Binding a strand edge and its neighboring helix on a MoaD/ThiS family protein

A strand lying beside a helix poses a mixed chemical problem. The strand's exposed backbone offers hydrogen bonds, the seam between the two is nonpolar, and charged side chains around the rim are costly to cover. Here that surface belonged to a MoaD/ThiS family protein from a Verrucomicrobiota bacterium, and the binder was a nanobody. All structures and binding effects described here were computed, and none was measured.

Target sequence: MTVRLQYFSHLKGLRGPDRVELPEGATVAELLEAVFTAVPPLRNWDRHLLVAVGEAYADRNAVLRANDLVSLMPPVQGG

Starting nanobody: QVQLVESGGGLVQAGGSLRLSCAASGRTFSRYSSGWFRQAPGKEREIVGAITSSGGSTYYADSVRGRVTISRDYAQNTVYLQMNSLKPEDTAVYYCAAAVAILFGDGGLYPNVKYWGQGTQVTVSS

Here is the predicted structure of the unmutated complex.
Amino acid sequence: MTVRLQYFSHLKGLRGPDRVELPEGATVAELLEAVFTAVPPLRNWDRHLLVAVGEAYADRNAVLRANDLVSLMPPVQGG
Amino acid sequence: QVQLVESGGGLVQAGGSLRLSCAASGRTFSRYSSGWFRQAPGKEREIVGAITSSGGSTYYADSVRGRVTISRDYAQNTVYLQMNSLKPEDTAVYYCAAAVAILFGDGGLYPNVKYWGQGTQVTVSS
Repeated sequence: MTVRLQYFSHLKGLRGPDRVELPEGATVAELLEAVFTAVPPLRNWDRHLLVAVGEAYADRNAVLRANDLVSLMPPVQGG
Repeated sequence: QVQLVESGGGLVQAGGSLRLSCAASGRTFSRYSSGWFRQAPGKEREIVGAITSSGGSTYYADSVRGRVTISRDYAQNTVYLQMNSLKPEDTAVYYCAAAVAILFGDGGLYPNVKYWGQGTQVTVSS
């Protein structure tokens, strides 16, 4: 299944992938690990990174679906 | 844990056909995308093609498109690479891979391979 990625604020400058092919049933955590492996500087944001699927924040254990738009955001103004 | 063992490599004449097999150990292999890569002497390893974990989509490198087919047999936990119309340029070590992701961005396709096989030599004579 294919999911799309969007990066906000300071994360745009890292030029990460805009699409990822994942196994069926993959989670947000598995997506992030793949992206961190491909873009090592992004891993420095791991514990502060906010993740949305569509327009809603998502937990790292959330299951992704085909054509989901995953947004990666740094924390702003404390939240 | 997944282990991958390739077989079916060998010497073949140009224009011939060869079928490579990748037998996987481990029940979780079906959860990975799988693919075939090759490395010719003095060159970087390159993707030949990939198949999604569900088997619903395949990808092929332009250099082999129309000449190769990847398939999966879930009952035997095996991935195949059928190669036809072989050329001397296809001479390489062929590796099976299990990938957690395939990433796309800035002009490229970037597989995130977790497990590699040992490789099988394919030699195409003129």

Residues are numbered sequentially along each chain, not by an antibody scheme. The site comprised the target's Asp18 to Leu22 strand, its flanking loops and the helix bearing Ala34, Thr37 and Ala38. The nanobody's CDR3 loop ran along the strand, while CDR1 and CDR2 sat near target Glu21 and Pro23. Each candidate was compared with the working design, the best so far, which was initially the starting nanobody.

1. Mutating Ser33 to Asn in CDR1 and Ala101 to Ser in CDR3 was predicted to diminish binding. Ser33 had grazed target Glu21, and Ala101 had lain lightly against target Val20, Glu21, Leu22 and Ala34. The candidate could not be placed reliably. A hydroxyl may have been unwelcome in those mostly nonpolar surroundings, though the larger Asn could also have been responsible.

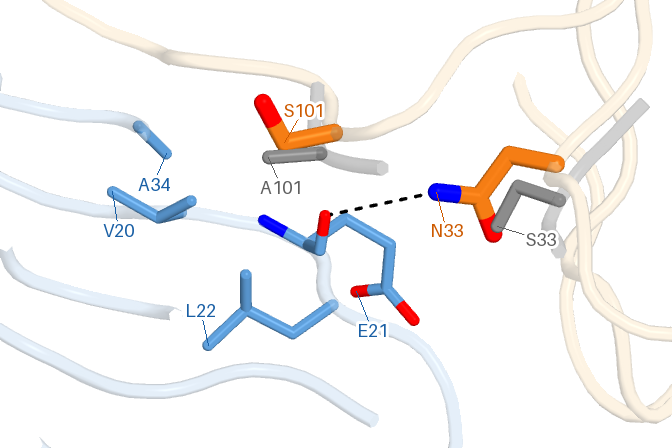
Ala101 to Ser and Ser33 to Asn near target Val20, Glu21, Leu22 and Ala34, with old side chains gray, new ones orange and target residues blue. Dashes in these pictures mark polar contacts in a single prediction; the text follows the consensus of the predictions, so the two can differ.

2. For Ile102 to Tyr with Asp106 to Gln, both in CDR3, the predicted effect was strongly negative. Ile102 had hydrogen-bonded backbone to backbone with target Glu21, and Asp106 had formed a salt bridge with target Arg15. No dependable complex emerged. Neutral Gln could not preserve the charge pair, and the bulky Tyr may have disturbed the loop's fit.

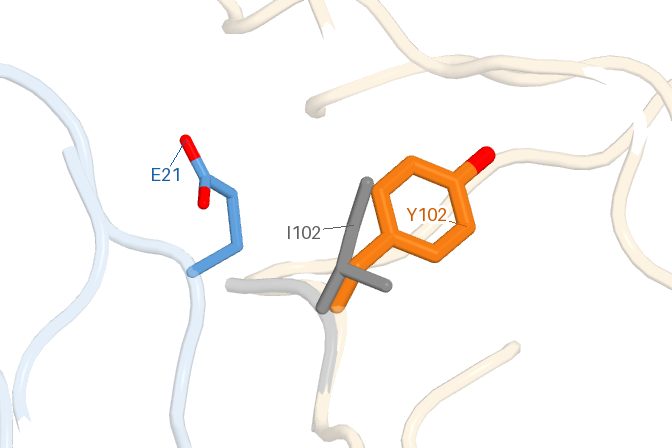
Ile102 to Tyr beside target Glu21.

3. Ile102 to Tyr, now paired with Phe104 to Tyr, was predicted to diminish binding sharply. Phe104 had rested on target Arg19 and made backbone hydrogen bonds with Asp18 and Arg19. Both mutations thus fell on residues paired with the target strand, and the binding mode became uncertain. Tyr retains the same backbone groups, so side-chain size or polarity was the likelier problem.

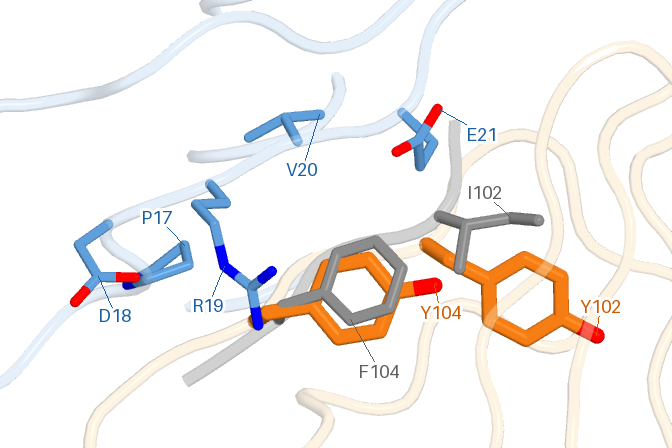
Phe104 to Tyr and Ile102 to Tyr along target Pro17 to Glu21.

4. Leu103 to Lys and Phe104 to Asp together had a large negative effect on predicted binding. Leu103 had nestled among target Pro17, Val20, Val35 and Ala38, where a charge would lose its water without finding a partner. Asp also removed the ring that had covered target Arg19. Either change could explain why no convincing placement was found.

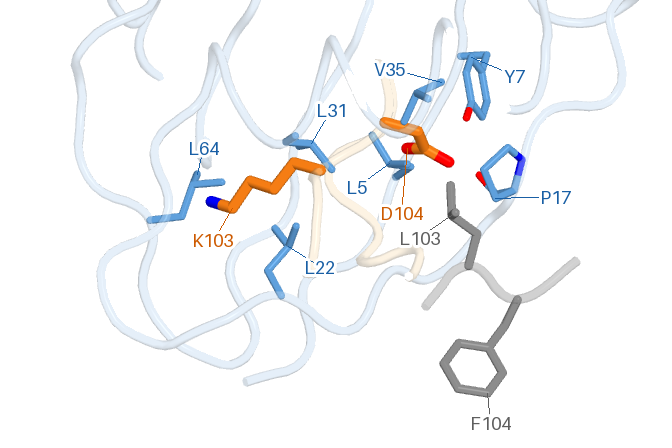
Leu103 to Lys and Phe104 to Asp, overlaid on the earlier design's pose, with target residues including Pro17, Leu22 and Val35.

5. Thr52 to Asn in CDR2, combined with Leu103 to Ile, was predicted to diminish binding greatly. Thr52 had leaned on target Glu21, and Leu103 had occupied the nonpolar seam. The new contacts could not be established. Ile is as hydrophobic as Leu but branches nearer the backbone, so shape may have mattered, unless the more polar Asn was the cause.

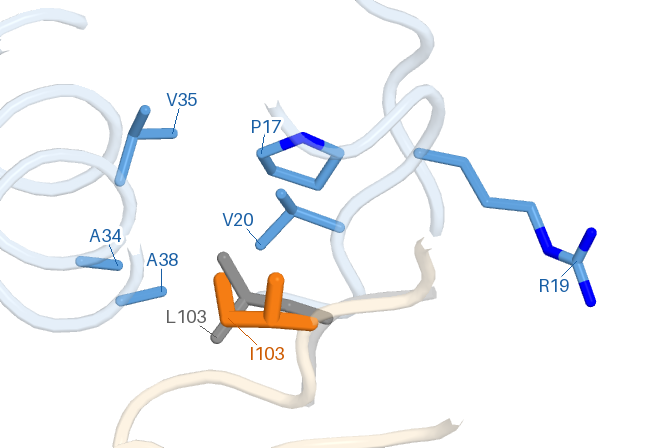
Leu103 to Ile among target Pro17, Val20, Val35 and Ala38.

6. With Tyr59 to Asn in CDR2 and Phe104 to Asp, the predicted effect was again strongly negative. Tyr59 had only skimmed target Thr2 and Glu21, whereas Phe104 had been closely engaged with the strand. The candidate's position was unresolved. Asp might seem a natural partner for target Arg19, but neither candidate carrying it supported that idea.

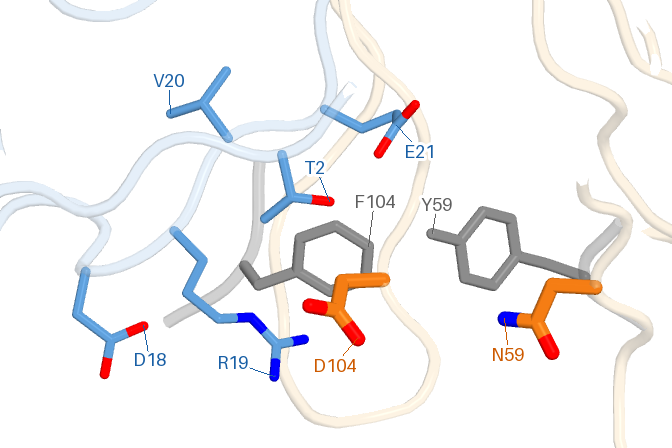
Phe104 to Asp and Tyr59 to Asn, overlaid on the earlier design's pose, near target Thr2 and Asp18 to Glu21.

7. Phe104 to Tyr and Asn112 to Met, both in CDR3, were predicted to diminish binding severely. Asn112 had made only glancing contact with Ala34 and Thr37 on the target helix, and no trustworthy arrangement appeared for the candidate. Tyr104 had now featured in two such losses, which suggested, without proving, that the ring's added hydroxyl was poorly tolerated.

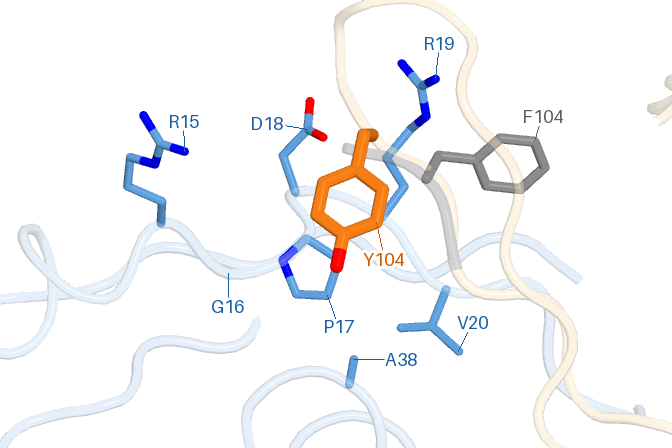
Phe104 to Tyr beside target Arg15 to Val20 and Ala38.

8. The predicted effect of Tyr32 to Lys in CDR1 with Tyr59 to Ile was large and negative. Tyr32 had lacked any lasting target contact, and Tyr59 had merely brushed target Thr2 and Glu21, yet the complex became ill-defined. Those contacts did not explain the result; the rings may have supported the nanobody's own loops.

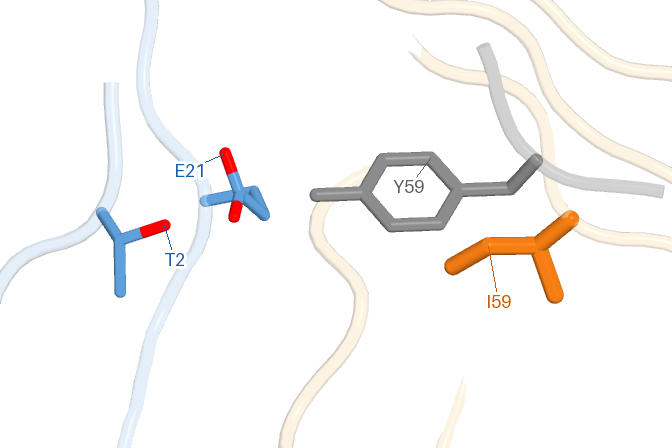
Tyr59 to Ile near target Thr2 and Glu21.

9. Thr52 to Lys with Gly105 to Pro in CDR3 was predicted to diminish binding steeply. Thr52 had rested against target Glu21, and Gly105 had hovered by target Pro17 and Asp18. Although Lys could in principle pair with the glutamate, no credible complex was obtained. Pro also restricts the backbone, and the two effects could not be separated.

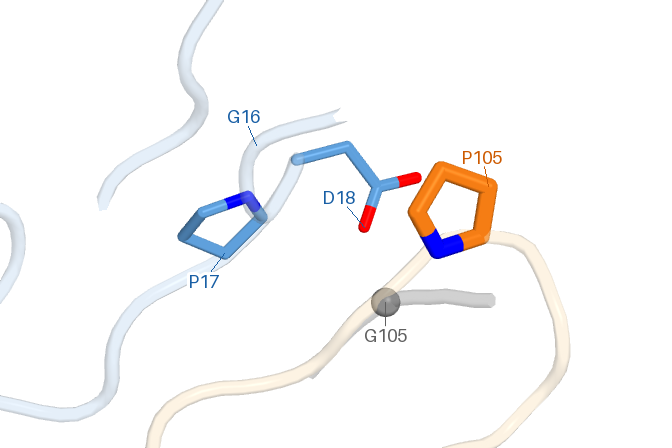
Gly105 to Pro beside target Gly16, Pro17 and Asp18.

10. Arg31 to Val in CDR1 and Phe104 to Gln had a strongly negative predicted effect. Val gave up the salt bridge from Arg31 to target Glu30, while Gln replaced the flat ring on target Arg19 with a flexible polar chain. Both losses plausibly contributed to the uncertain placement. The starting nanobody remained the working design.

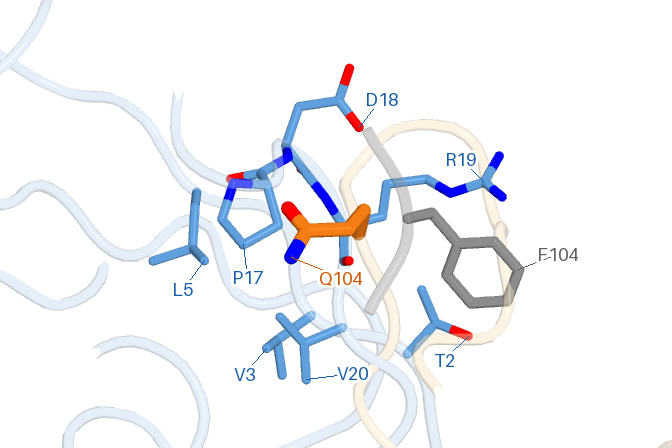
Phe104 to Gln, overlaid on the earlier design's pose, near target residues including Pro17 to Val20.

11. Val100 to Ile with Gly105 to Pro, both in CDR3, was predicted to boost binding, and this candidate became the working design. Val100 had scarcely reached the target, but the longer Ile settled on its Leu22 and Pro23. Pro105 lay against target Asp18, and the nanobody's Arg31 and Tyr32 closed onto target Pro23. The pose also shifted: the backbone bond to target Glu21 passed from Ile102 to Ala101, and Leu103 left target Pro17 and Val20. CDR3 had apparently slid along the strand by one residue. Pro105 was evidently acceptable in this combination, although neither mutation could be credited alone.

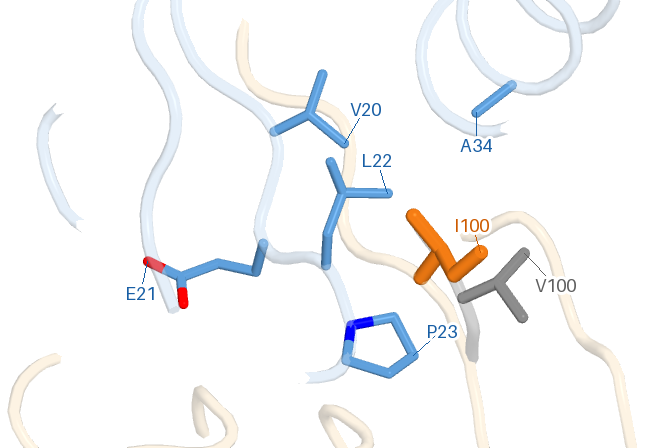
Val100 to Ile near target Val20 to Pro23 and Ala34, with the old binder overlaid on the new pose.

12. For Thr52 to Leu with Asn112 to Val, the predicted effect was strongly positive, and both were carried into the working design. Val112 sat firmly on target Ala34 and Thr37, whose methyl groups probably suited it better than the amide of Asn. Leu52 kept the contact with target Glu21, perhaps covering the hydrocarbon part of that side chain. Nearby, the nanobody's Ser54 gained hydrogen bonds to target Thr2 and Glu21.

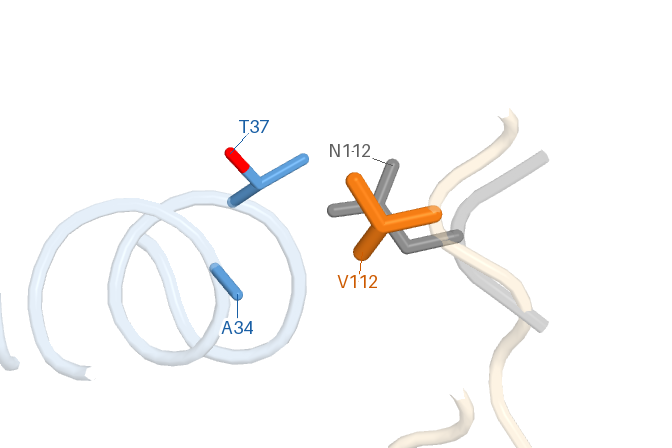
Asn112 to Val beside target Ala34 and Thr37.

13. Ile100 to Phe with Phe104 to Leu was predicted to diminish binding heavily. Ile100 had fitted against target Leu22, Pro23 and Ala34, while Phe104, in the shifted pose, had covered target Gly16, Pro17 and Val39. The candidate found no well-defined position. Both replacements were nonpolar, which pointed to shape: perhaps too much bulk at 100, or too little at 104.

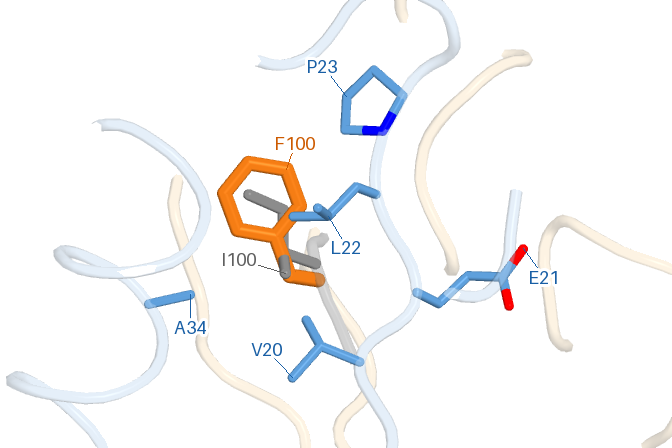
Ile100 to Phe near target Val20 to Pro23 and Ala34.

14. Tyr32 to Asn and Leu52 to Ile gave a negative predicted effect. Ile52 still lay on target Glu21, but Asn32 only grazed target Pro23, where Tyr had rested. The nanobody's Arg31 and Ile100 also lost hold of that proline, and Ser54 lost its bond to target Thr2. Aromatic rings stack well on proline, so removing Tyr may have loosened this cluster, though Ile52 could have contributed.

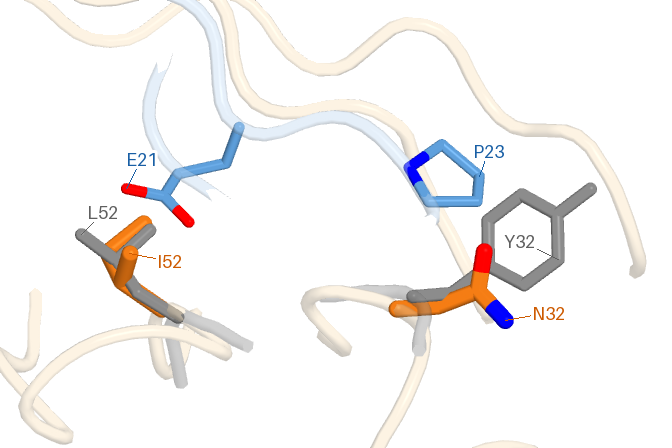
Leu52 to Ile and Tyr32 to Asn near target Glu21 and Pro23.

15. Tyr32 to Phe with Ile102 to Phe was predicted to diminish binding drastically, and the complex could not be modelled with confidence. Phe32 retained a ring suitable for target Pro23. Ile102, however, had by now taken over the seam lined by target Pro17, Val20, Ala34, Val35 and Ala38. Crowding there seemed the likelier cause, although the lost Tyr32 hydroxyl could not be excluded.

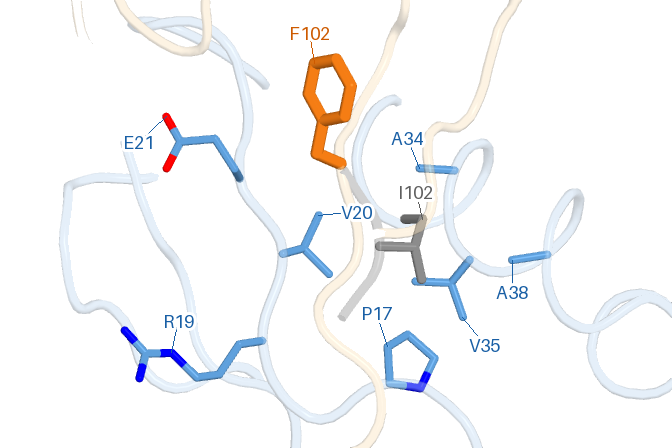
Ile102 to Phe among target Pro17, Val20, Ala34, Val35 and Ala38.

16. A large negative effect was predicted for Ser54 to Asp in CDR2 with Pro105 to Thr. Ser54 had hydrogen-bonded to target Thr2 and Glu21; Asp held no lasting contact, possibly repelled by the glutamate. Thr105 lay on target Pro17 instead of Asp18. The pose slipped toward the starting arrangement, with Ile102 again bonded to target Glu21 and Leu103 back on Pro17 and Val20. Tyr32 lost target Pro23, and Ile100 lost both Leu22 and Pro23. Pro105 may therefore have helped hold the shifted alignment.

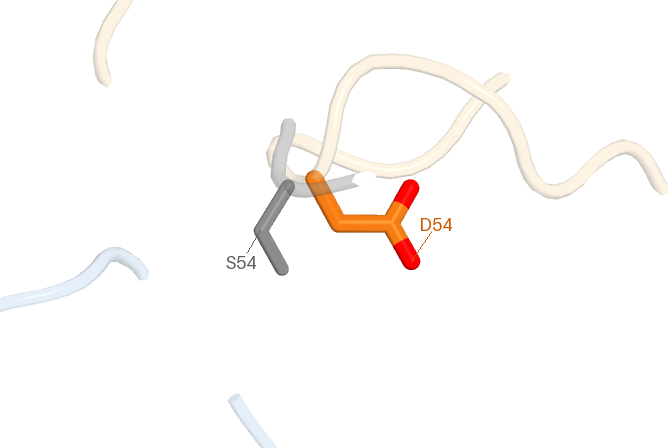
Ser54 to Asp, with the old binder overlaid on the new pose and no target residue near enough to draw.

17. Ala99 to Ile with Ile102 to Val, both in CDR3, was predicted to boost binding and gave the new working design. Neither Ala nor Ile at 99 held a steady target contact. Val102 stayed on target Pro17, Val20, Ala34 and Ala38 but no longer reached Val35. Ile100 lost its packing on target Ala34, as did Ala101 on Glu21. The contacts did not account for the gain; an easier fit or a better-supported loop was possible.

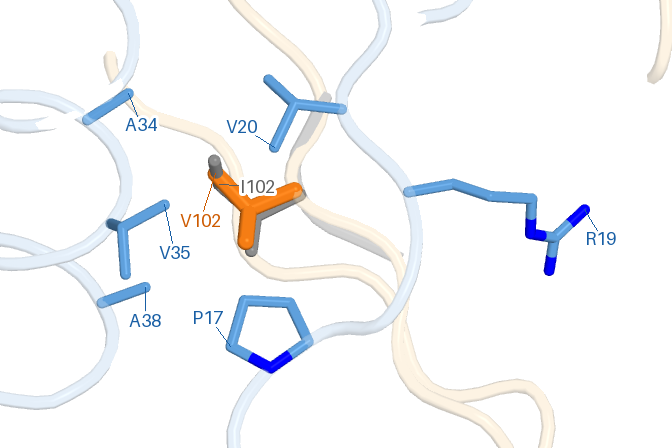
Ile102 to Val among target Pro17, Val20, Ala34, Val35 and Ala38.

18. Val102 to Tyr with Leu103 to Pro had a strongly negative predicted effect, with no reliable placement. Tyr probably overfilled the seam that Val had occupied. Leu103 had rested on target Arg19 and formed backbone hydrogen bonds with Asp18 and Arg19. Pro lacks an amide hydrogen, so it would be expected to interrupt that pairing.

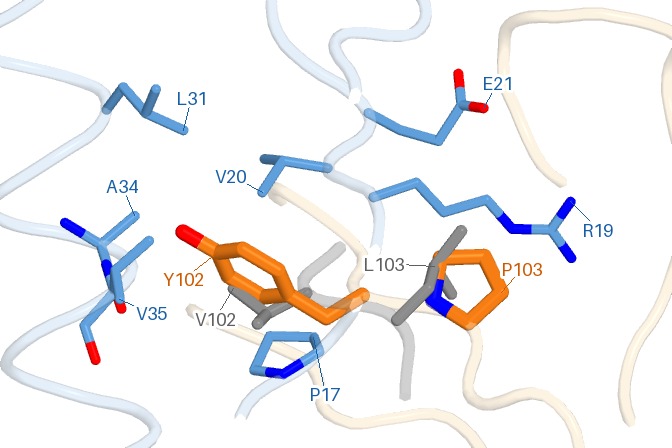
Val102 to Tyr and Leu103 to Pro near target Pro17, Arg19, Val20 and Val35.

The best design overall was candidate 17, which carried Leu52, Ile99, Ile100, Val102, Pro105 and Val112. Its interface was modelled confidently, and its predicted binding was far better than that of the starting nanobody.

Final nanobody: QVQLVESGGGLVQAGGSLRLSCAASGRTFSRYSSGWFRQAPGKEREIVGAILSSGGSTYYADSVRGRVTISRDYAQNTVYLQMNSLKPEDTAVYYCAAIIAVLFPDGGLYPVVKYWGQGTQVTVSS

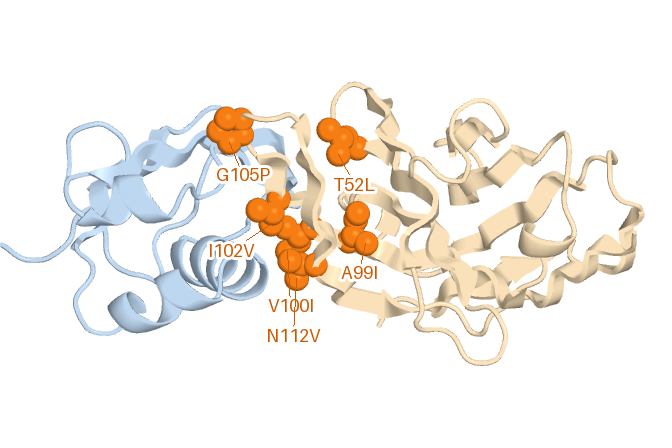
The whole final complex, with the target pale blue, the binder pale orange and side chains that differ from the start as orange spheres.

The predictions favored a CDR3 that paired with the target strand, through the backbone of Ala101 at target Glu21 and of Leu103 at target Asp18 and Arg19. Between them, position 102 suited a compact aliphatic side chain in the seam. Ile100 on target Leu22 and Pro23, Phe104 on target Gly16, Pro17 and Val39, and Pro105 on target Asp18 flanked this core. The target helix was covered by Val112 and by the ring of Tyr110, which lay on Thr37 and Ala38. At the other end, the predictions favored Tyr32 and Arg31 against target Pro23, and Leu52 beside target Glu21, with the small hydroxyl side chains of Ser53 and Ser54 bonding to that residue.

They disfavored aromatic bulk at 100 or 102, charge in the seam, proline at 103, an acid at 54, and every replacement tried for Phe104 or Tyr32. Because mutations always came in pairs, these preferences remained inferences. Overall, the computed results favored intact backbone pairing supported by nonpolar side chains of closely matched size.